Editing a minibinder against a FeoA family protein

The target, a FeoA family protein from Methanococcus voltae: MIYFGSPYKSGESQKFERLADKNVGKYTILKVENNPETHTSCKKLNEMGLITGKMVKVVINDKKGPLTIVIGNTKVAISRKLANNIYVN

The starting binder, 82 residues long: SEEDEEEYEELNELGRRNRVFRLNPRMSDKRLDRVFKRIYKRFGKYFPSKKSFDRYMRKVRRELRKSKSPGDPRYIFEELLQ

This is the structural model for those sequences.
Amino acid sequence: MIYFGSPYKSGESQKFERLADKNVGKYTILKVENNPETHTSCKKLNEMGLITGKMVKVVINDKKGPLTIVIGNTKVAISRKLANNIYVN
Amino acid sequence: SEEDEEEYEELNELGRRNRVFRLNPRMSDKRLDRVFKRIYKRFGKYFPSKKSFDRYMRKVRRELRKSKSPGDPRYIFEELLQ
């Protein structure tokens, strides 16, 4: 496990599951990383309500190619790269 | 929107034009097929194969038909550029 910015002795058993790896289902947003590759898309998703503590639904994930998620009542196709920046439980 | 435009351009934060596709539950299958061809031309490179794209879009069509409201939800494909 690669762990960012936290020592191994604090909560290391907590799983950081990326949205890109999740099957169809409902999940709670834990964290959305912002990096240069996905900045614009993350900002747009944030404006649509994809923020920590809110729910997201995965409705399509073929494990290759884009995901389709539901935020509120809008279905959005997102890249796997973008979904790798989104952590859920 | 007032116009049921399924494809248009929109500026992103970087000032670049992005191609946006909006799909809604009231589009006919013929109209969806036309839009899916245009989506493939723009975003096909994000799929490992045409077969993968066709499978994905069958699921998109199914999800679109599950809507109980003709207004929202919509599909937005703009994010594939990121």
């Amino acid at each position: 496990m690669i762990y960012f910015g936290s020592p191994y002795k604090s909560g290391e058993s907590q799983k950081f599951e990326r949205l890109a790896d999740k099957n169809v289902g409902k999940y709670t947003i834990l964290k959305v990383e912002n990096n240069p590759e996905t900045h614009t898309s993350c900002k747009k998703l944030n404006e649509m309500g994809l923020i920590t503590g809110k729910m997201v639904k995965v409705v399509i994930n073929d494990k290759k190619g884009p995901l389709t998620i539901v935020i509120g009542n809008t279905k959005v196709a997102i890249s796997r790269k973008l979904a790798n920046n989104i952590y859920v439980n | 929107s007032e116009e049921d435009e399924e494809e248009y351009e929109e500026l992103n934060e970087l000032g670049r034009r992005n191609r946006v596709f909006r799909l809604n539950p009231r589009m006919s299958d013929k109209r969806l097929d036309r839009v899916f061809k245009r989506i493939y031309k723009r975003f096909g490179k994000y799929f490992p194969s045409k077969k993968s794209f066709d499978r994905y879009m069958r699921k998109v069509r199914r999800e679109l038909r599950k809507s109980k409201s003709p207004g929202d939800p919509r599909y937005i494909f703009e994010e594939l550029l990121q």

The target's site includes a helix bearing T40, K43 and K44, strands bearing I60, T68, K75 and A77, and a loop bearing D62, K64 and P66. The binder pairs a short strand with the target's backbone at K75 and A77, rests a helix against I60, and meets the helical lysines with glutamates. All structures and binding outcomes here come from prediction, and none has been measured. Each candidate is made from, and compared with, the best binder so far, called the template. Edits always refer to binder residues.

When it comes to F77I and Q82N, predicted binding stays about where it was. Isoleucine lies against target A77 as phenylalanine does, suggesting that this contact does not require a ring. Binder Q82 only grazes target S79 and K81, so asparagine gives up little by making no lasting contact. The template is unchanged.

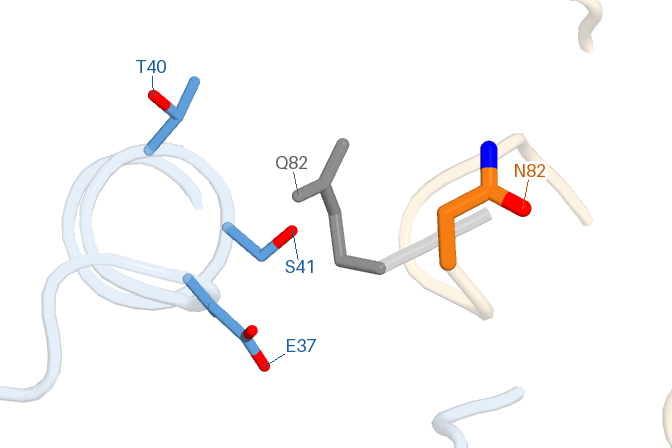
Q82N near target E37, T40 and S41, with the old side chain gray, the new one orange and target residues blue. Here and below, any dashes link polar atoms that lie close in one sampled model; the description keeps to bonds found in a majority of the models.

Computationally, the binder carrying F47Y and Y75S binds far less favorably than the template, and no reliable bound arrangement emerges. In the template, binder F47 rests on target P66, and binder Y75 on target T68 and K75. Serine removes most of one packing surface while tyrosine adds a polar hydroxyl to the other. Either could be responsible, and neither is kept.

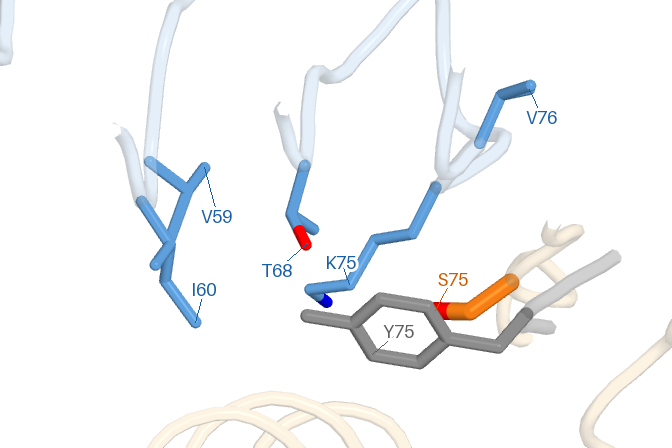
Y75S with target V59, I60, T68, K75 and V76.

For this binder, Y46A with Y56F is predicted to help binding. Position 46 only brushes target G65 and P66, before and after. Phenylalanine at 56 keeps the packing against target I60, P66 and L67 but loses the hydrogen bonds to T68 and the L67 backbone. Elsewhere, binder L80 gains contact with target K44, and binder E13 sits near the like-charged target E47. The gain cannot be assigned to either edit, and both enter the template.

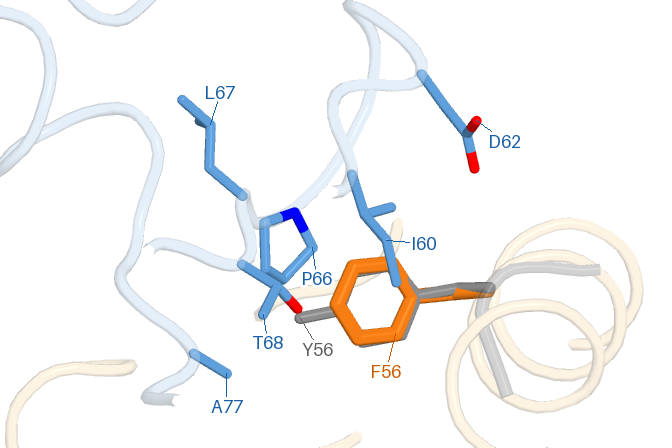
Y56F with target I60, D62, P66, L67, T68 and A77.

The F47L form of the binder is predicted to grip the target much less tightly, with no dependable placement. Leucine is still hydrophobic, but it lacks the flat aromatic face that can stack on a proline such as target P66. Shape therefore seems to matter here, and phenylalanine stays.

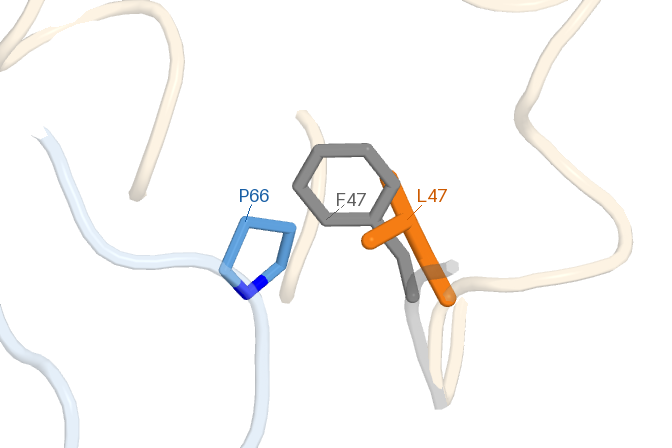
F47L, laid onto the earlier design's pose, beside target P66.

E13Y with D72H is worth a look, because it impairs predicted binding. Tyrosine gives up binder E13's salt bridge to target K43, though it hydrogen-bonds to target H39 and packs against H39, T40 and K43. Histidine at 72 loses a faint touch on target N73. The added contacts do not bring a better result, and the pair is dropped.

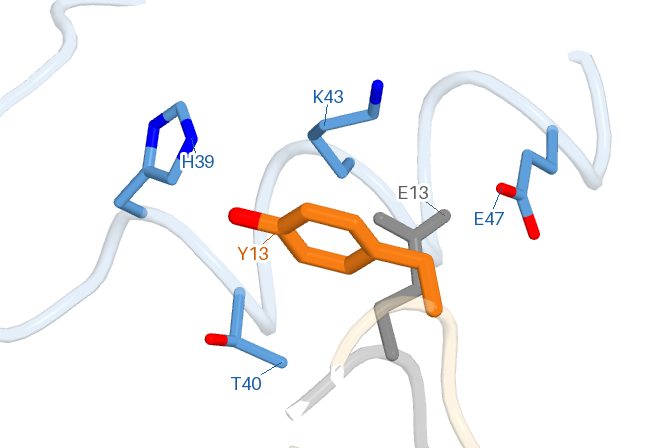
E13Y with target H39, T40, K43 and E47.

In the variant with L14P and E78K, the modelled interaction is weakened. Binder E78 packs and forms a salt bridge with target K44, whereas lysine, whose charge would repel that partner, merely skims target M48. Binder L80 also leaves K44. Proline at 14 loses only a marginal contact with target T40 but may distort its loop, so the charge reversal need not be the whole cause. Neither edit is kept.

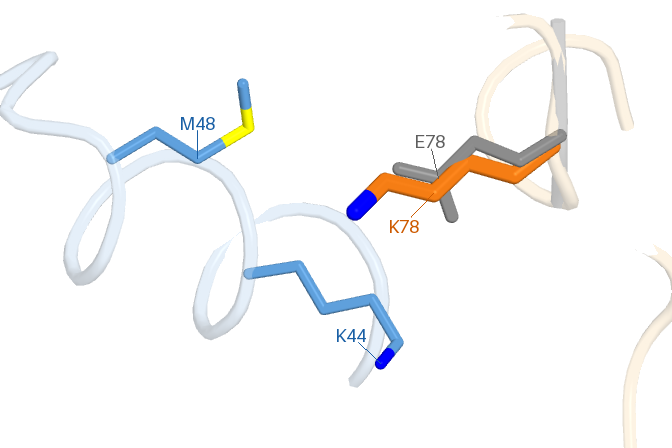
E78K with target K44 and M48.

Now, when it comes to E63F and Y75M, predicted binding gets much worse, and the binder finds no convincing position. In the template, binder E63 lies against target V59, and binder Y75 against target T68 and K75. A bulky ring may crowd the first spot, or flexible methionine may support the strand poorly. The template stands.

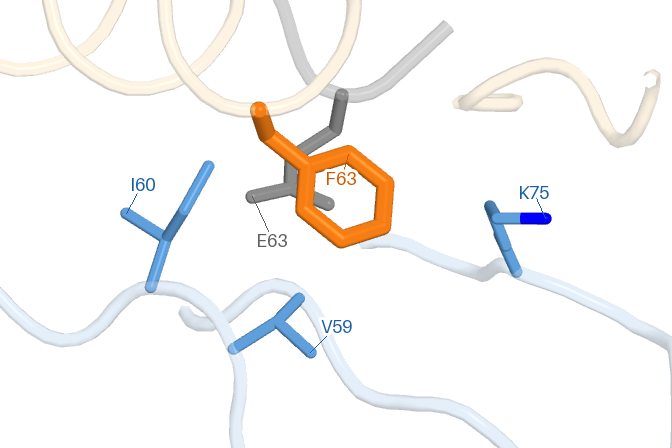
E63F with target V59, I60 and K75.

The binder carrying F77Y and L80I compares very unfavorably with the template in computed binding. Tyrosine shifts from target A77 to M48 and V76. Isoleucine retains leucine's backbone hydrogen bond to target S79 and its packing on K44, L45, I78 and L82, but loses S41, while binder N12 gains contact with target T40. These modest changes do not readily explain so large a drop. Both edits are discarded.

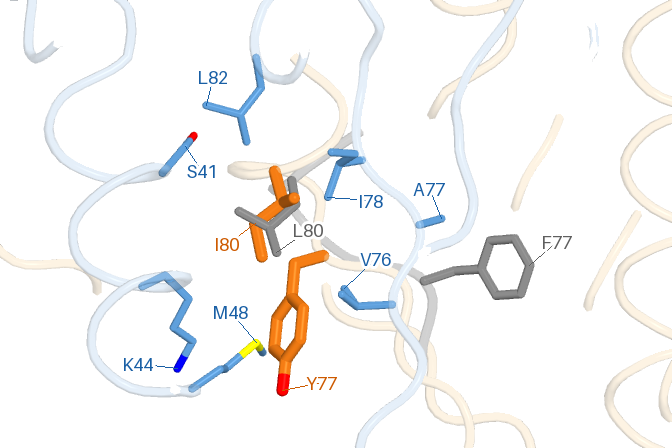
L80I and F77Y with target S41, K44, M48, V76, A77, I78 and L82.

For this binder, F47K is expected to hinder binding severely, leaving no trustworthy model of the complex. A flexible, charged chain replaces the ring on target P66, in a loop that already carries the positive K64. As with leucine, losing the aromatic face is a plausible cause, and phenylalanine is retained.

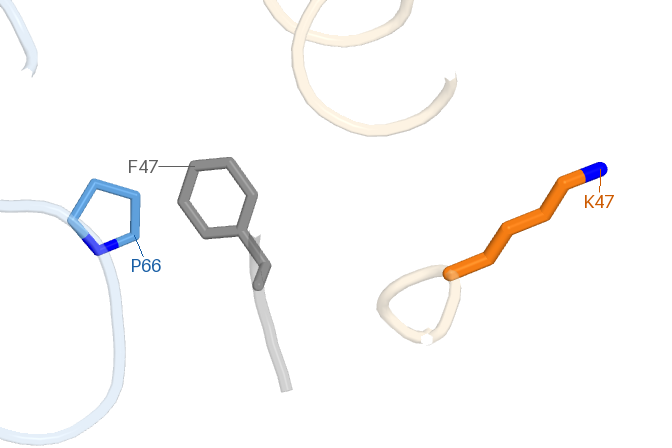
F47K, laid onto the earlier design's pose, beside target P66.

The form with E13Q and F47D grips the target far less tightly in the prediction, and the binder shifts position. Neither new residue holds a lasting contact, so the links to target K43 and P66 disappear. Binder E10, P48 and F56 also lose target K44, K64 and L67, respectively. Binder Y40 now reaches target D62, K64 and G65, evidently without compensating. The result fits the other losses at 47, although E13Q may contribute, and the pair is dropped.

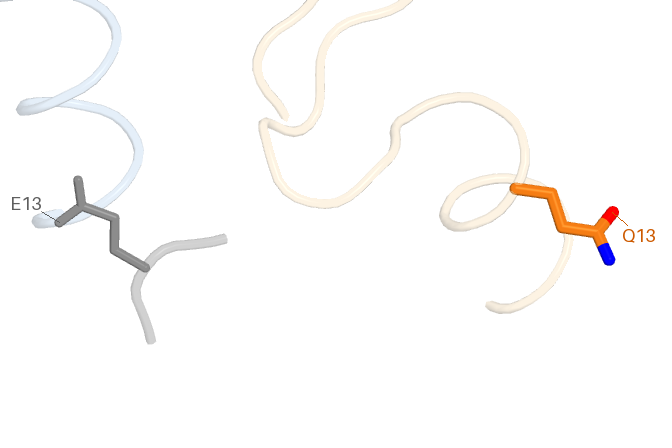
E13Q, with the old binder laid onto the new pose and no target residue close enough to draw.

F56Y with R74P deserves a look, because it improves predicted binding. The restored tyrosine hydrogen-bonds to target T68 and the L67 backbone again, while packing on I60 and P66. Proline keeps position 74's backbone hydrogen bond to target K75, and it may stiffen the approach to the strand or relieve repulsion by removing a positive charge. Binder K59 loses its salt bridge to target D62. Both edits enter the template, but since each swap at 56 has had a companion edit, the hydroxyl's value remains unclear.

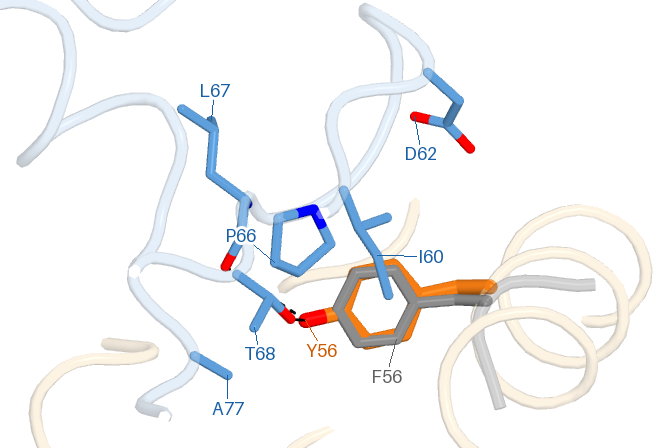
F56Y with target I60, D62, P66, L67, T68 and A77.

In the variant with F77R and L81A, the predicted interaction is weakened. Arginine trades packing on target A77 for a position near the like-charged target K44. Alanine only just reaches target P66, A77 and I78, which leucine covers. Among other shifts, binder E10 loses its salt bridge to target K44. Repulsion and lost hydrophobic packing are both plausible causes, and neither edit is kept.

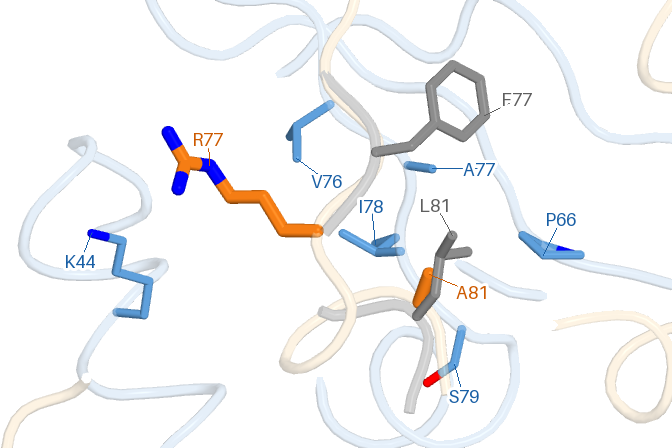
L81A and F77R with target K44, P66, V76, A77, I78 and S79.

When it comes to E63P and E79I, computed binding gets far worse, with no credible docked arrangement. Proline is likely to disrupt the helix where binder E63 meets target V59, and isoleucine cannot replace binder E79's salt bridge to target K44. The template stays as it is.

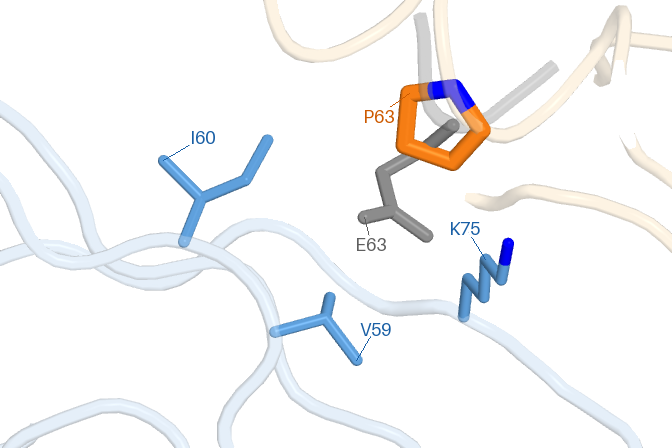
E63P with target V59, I60 and K75.

Computationally, the binder carrying P73Q and L81Y binds less well than the template. Glutamine touches target N73 just as proline does. Tyrosine, however, lies on target S79 instead of leucine's patch of P66, A77 and I78, perhaps because it is too large. Binder E79 and L80 lose target K44 and L82, respectively, though binder K59 regains its salt bridge to target D62. The pair is set aside.

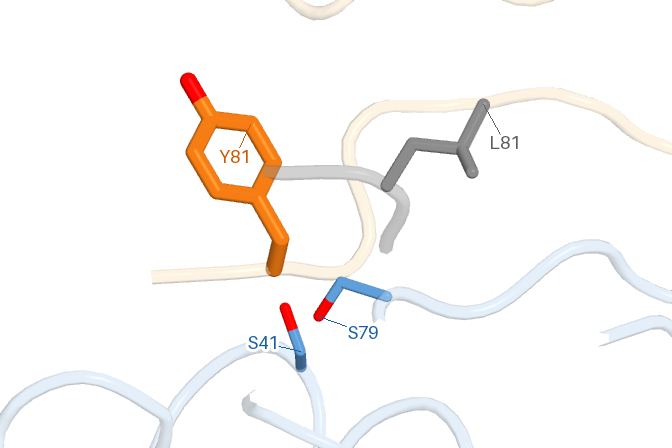
L81Y, with the old binder laid onto the new pose, near target S41 and S79.

For this binder, E13H is roughly neutral for predicted binding. Histidine still packs against target K43, shedding both the salt bridge to it and the repulsion from target E47, effects that may cancel. Binder E79's salt bridge to target K44 also goes. Glutamate seems dispensable at 13, but with no gain it remains in the template.

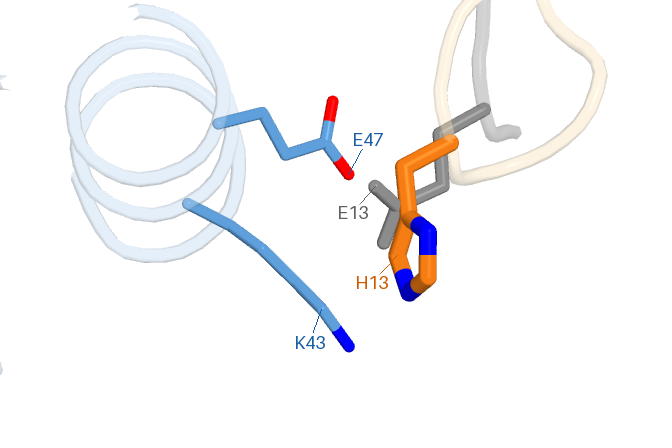
E13H with target K43 and E47.

The Y75I form of the binder is predicted to grip the target more tightly. Isoleucine keeps the packing on target K75 while giving up tyrosine's packing and hydrogen bond with target T68. Binder P73 moves from target N73 onto K75, binder E63 forms a salt bridge with that lysine, and binder V60 meets target I60, although binder Y56 loses its bond to the target L67 backbone. A compact, beta-branched side chain suits a strand and may let its neighbors settle closer. Y75I joins the template.

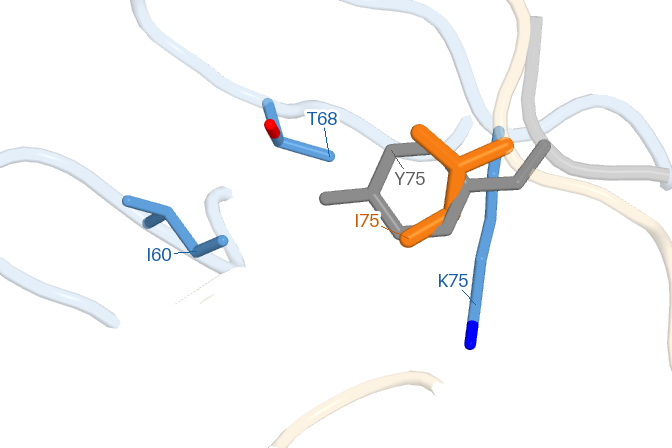
Y75I with target I60, T68 and K75.

E63M with E79Q merits a look, because it impairs modelled binding. Methionine packs on target V59 and I60 but cannot form a salt bridge with target K75, and binder V60 loses target I60. Glutamine replaces the salt bridge to target K44 with glancing contacts. Both edits remove an acid facing a lysine, which likely explains the decline, and neither is kept.

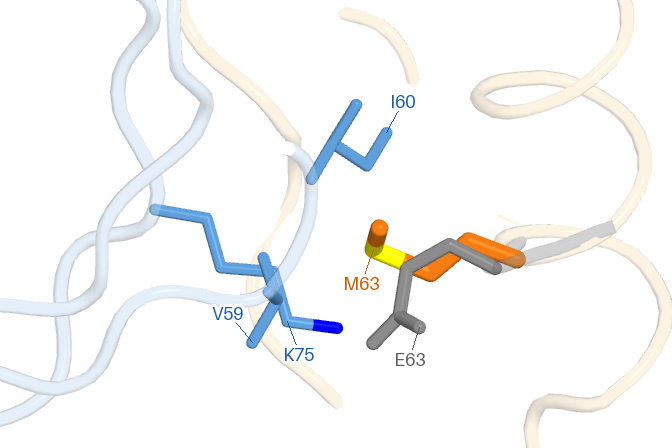
E63M with target V59, I60 and K75.

In the I75D variant, the predicted interaction is greatly weakened. Aspartate makes a backbone hydrogen bond to target K75 but no longer packs against it. Binder E63 and P73 lose their hold on that lysine, and binder I76 loses its backbone bond to target A77. Despite its complementary charge, aspartate probably offers too little nonpolar surface and too little strand preference. Isoleucine stays.

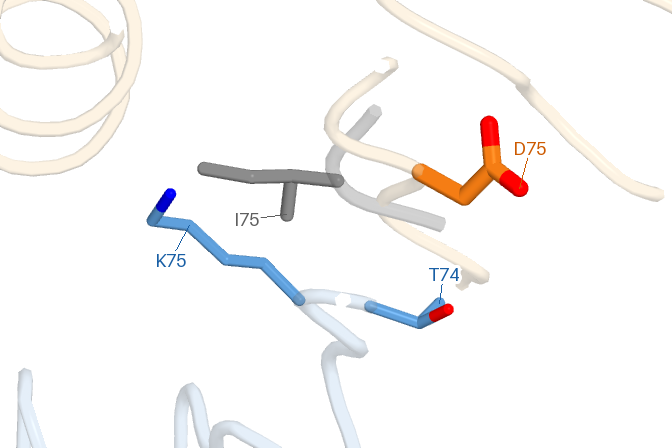
I75D, with the old binder laid onto the new pose, near target T74 and K75.

The best design overall carries Y46A, R74P and Y75I, with tyrosine restored at 56. Its modelled interface is confident, and it is predicted to bind far better than the starting binder.

Its sequence: SEEDEEEYEELNELGRRNRVFRLNPRMSDKRLDRVFKRIYKRFGKAFPSKKSFDRYMRKVRRELRKSKSPGDPPIIFEELLQ

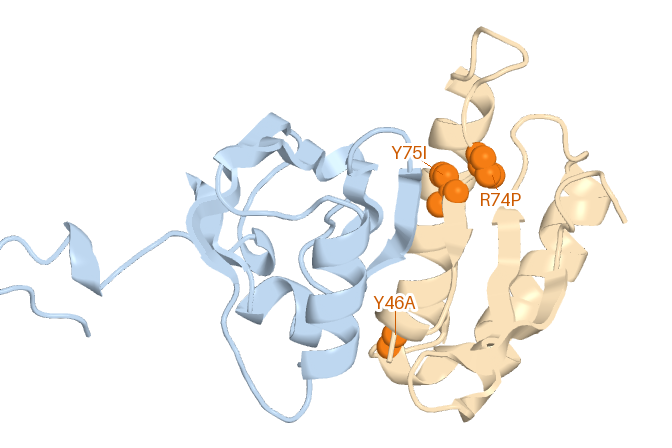
The final complex, with the target pale blue, the binder pale orange and side chains that differ from the start as orange spheres.

Against this target, the predictions favor a binder strand that pairs through I76 with the target backbone at K75 and A77. The clearest side-chain preferences are phenylalanine at binder 47, on target P66, and isoleucine at binder 75, along target K75. Leucine or lysine at 47 and aspartate at 75 each sharply reduce predicted binding on their own.

Evidence from paired edits is less certain. It favors an aromatic ring at binder 56 against target I60 and P66, phenylalanine or isoleucine at 77 over target A77, and leucines at 80 and 81 on the hydrophobic surface around target I78. It also favors glutamate at binder 63 facing target K75, and at 78 and 79 facing target K44, while the small alanine at 46 and proline at 74 are well accommodated. The predictions argue against positive charges near target K44, proline within the contacting helix, and trading these leucines or glutamates for side chains that merely offer different contacts.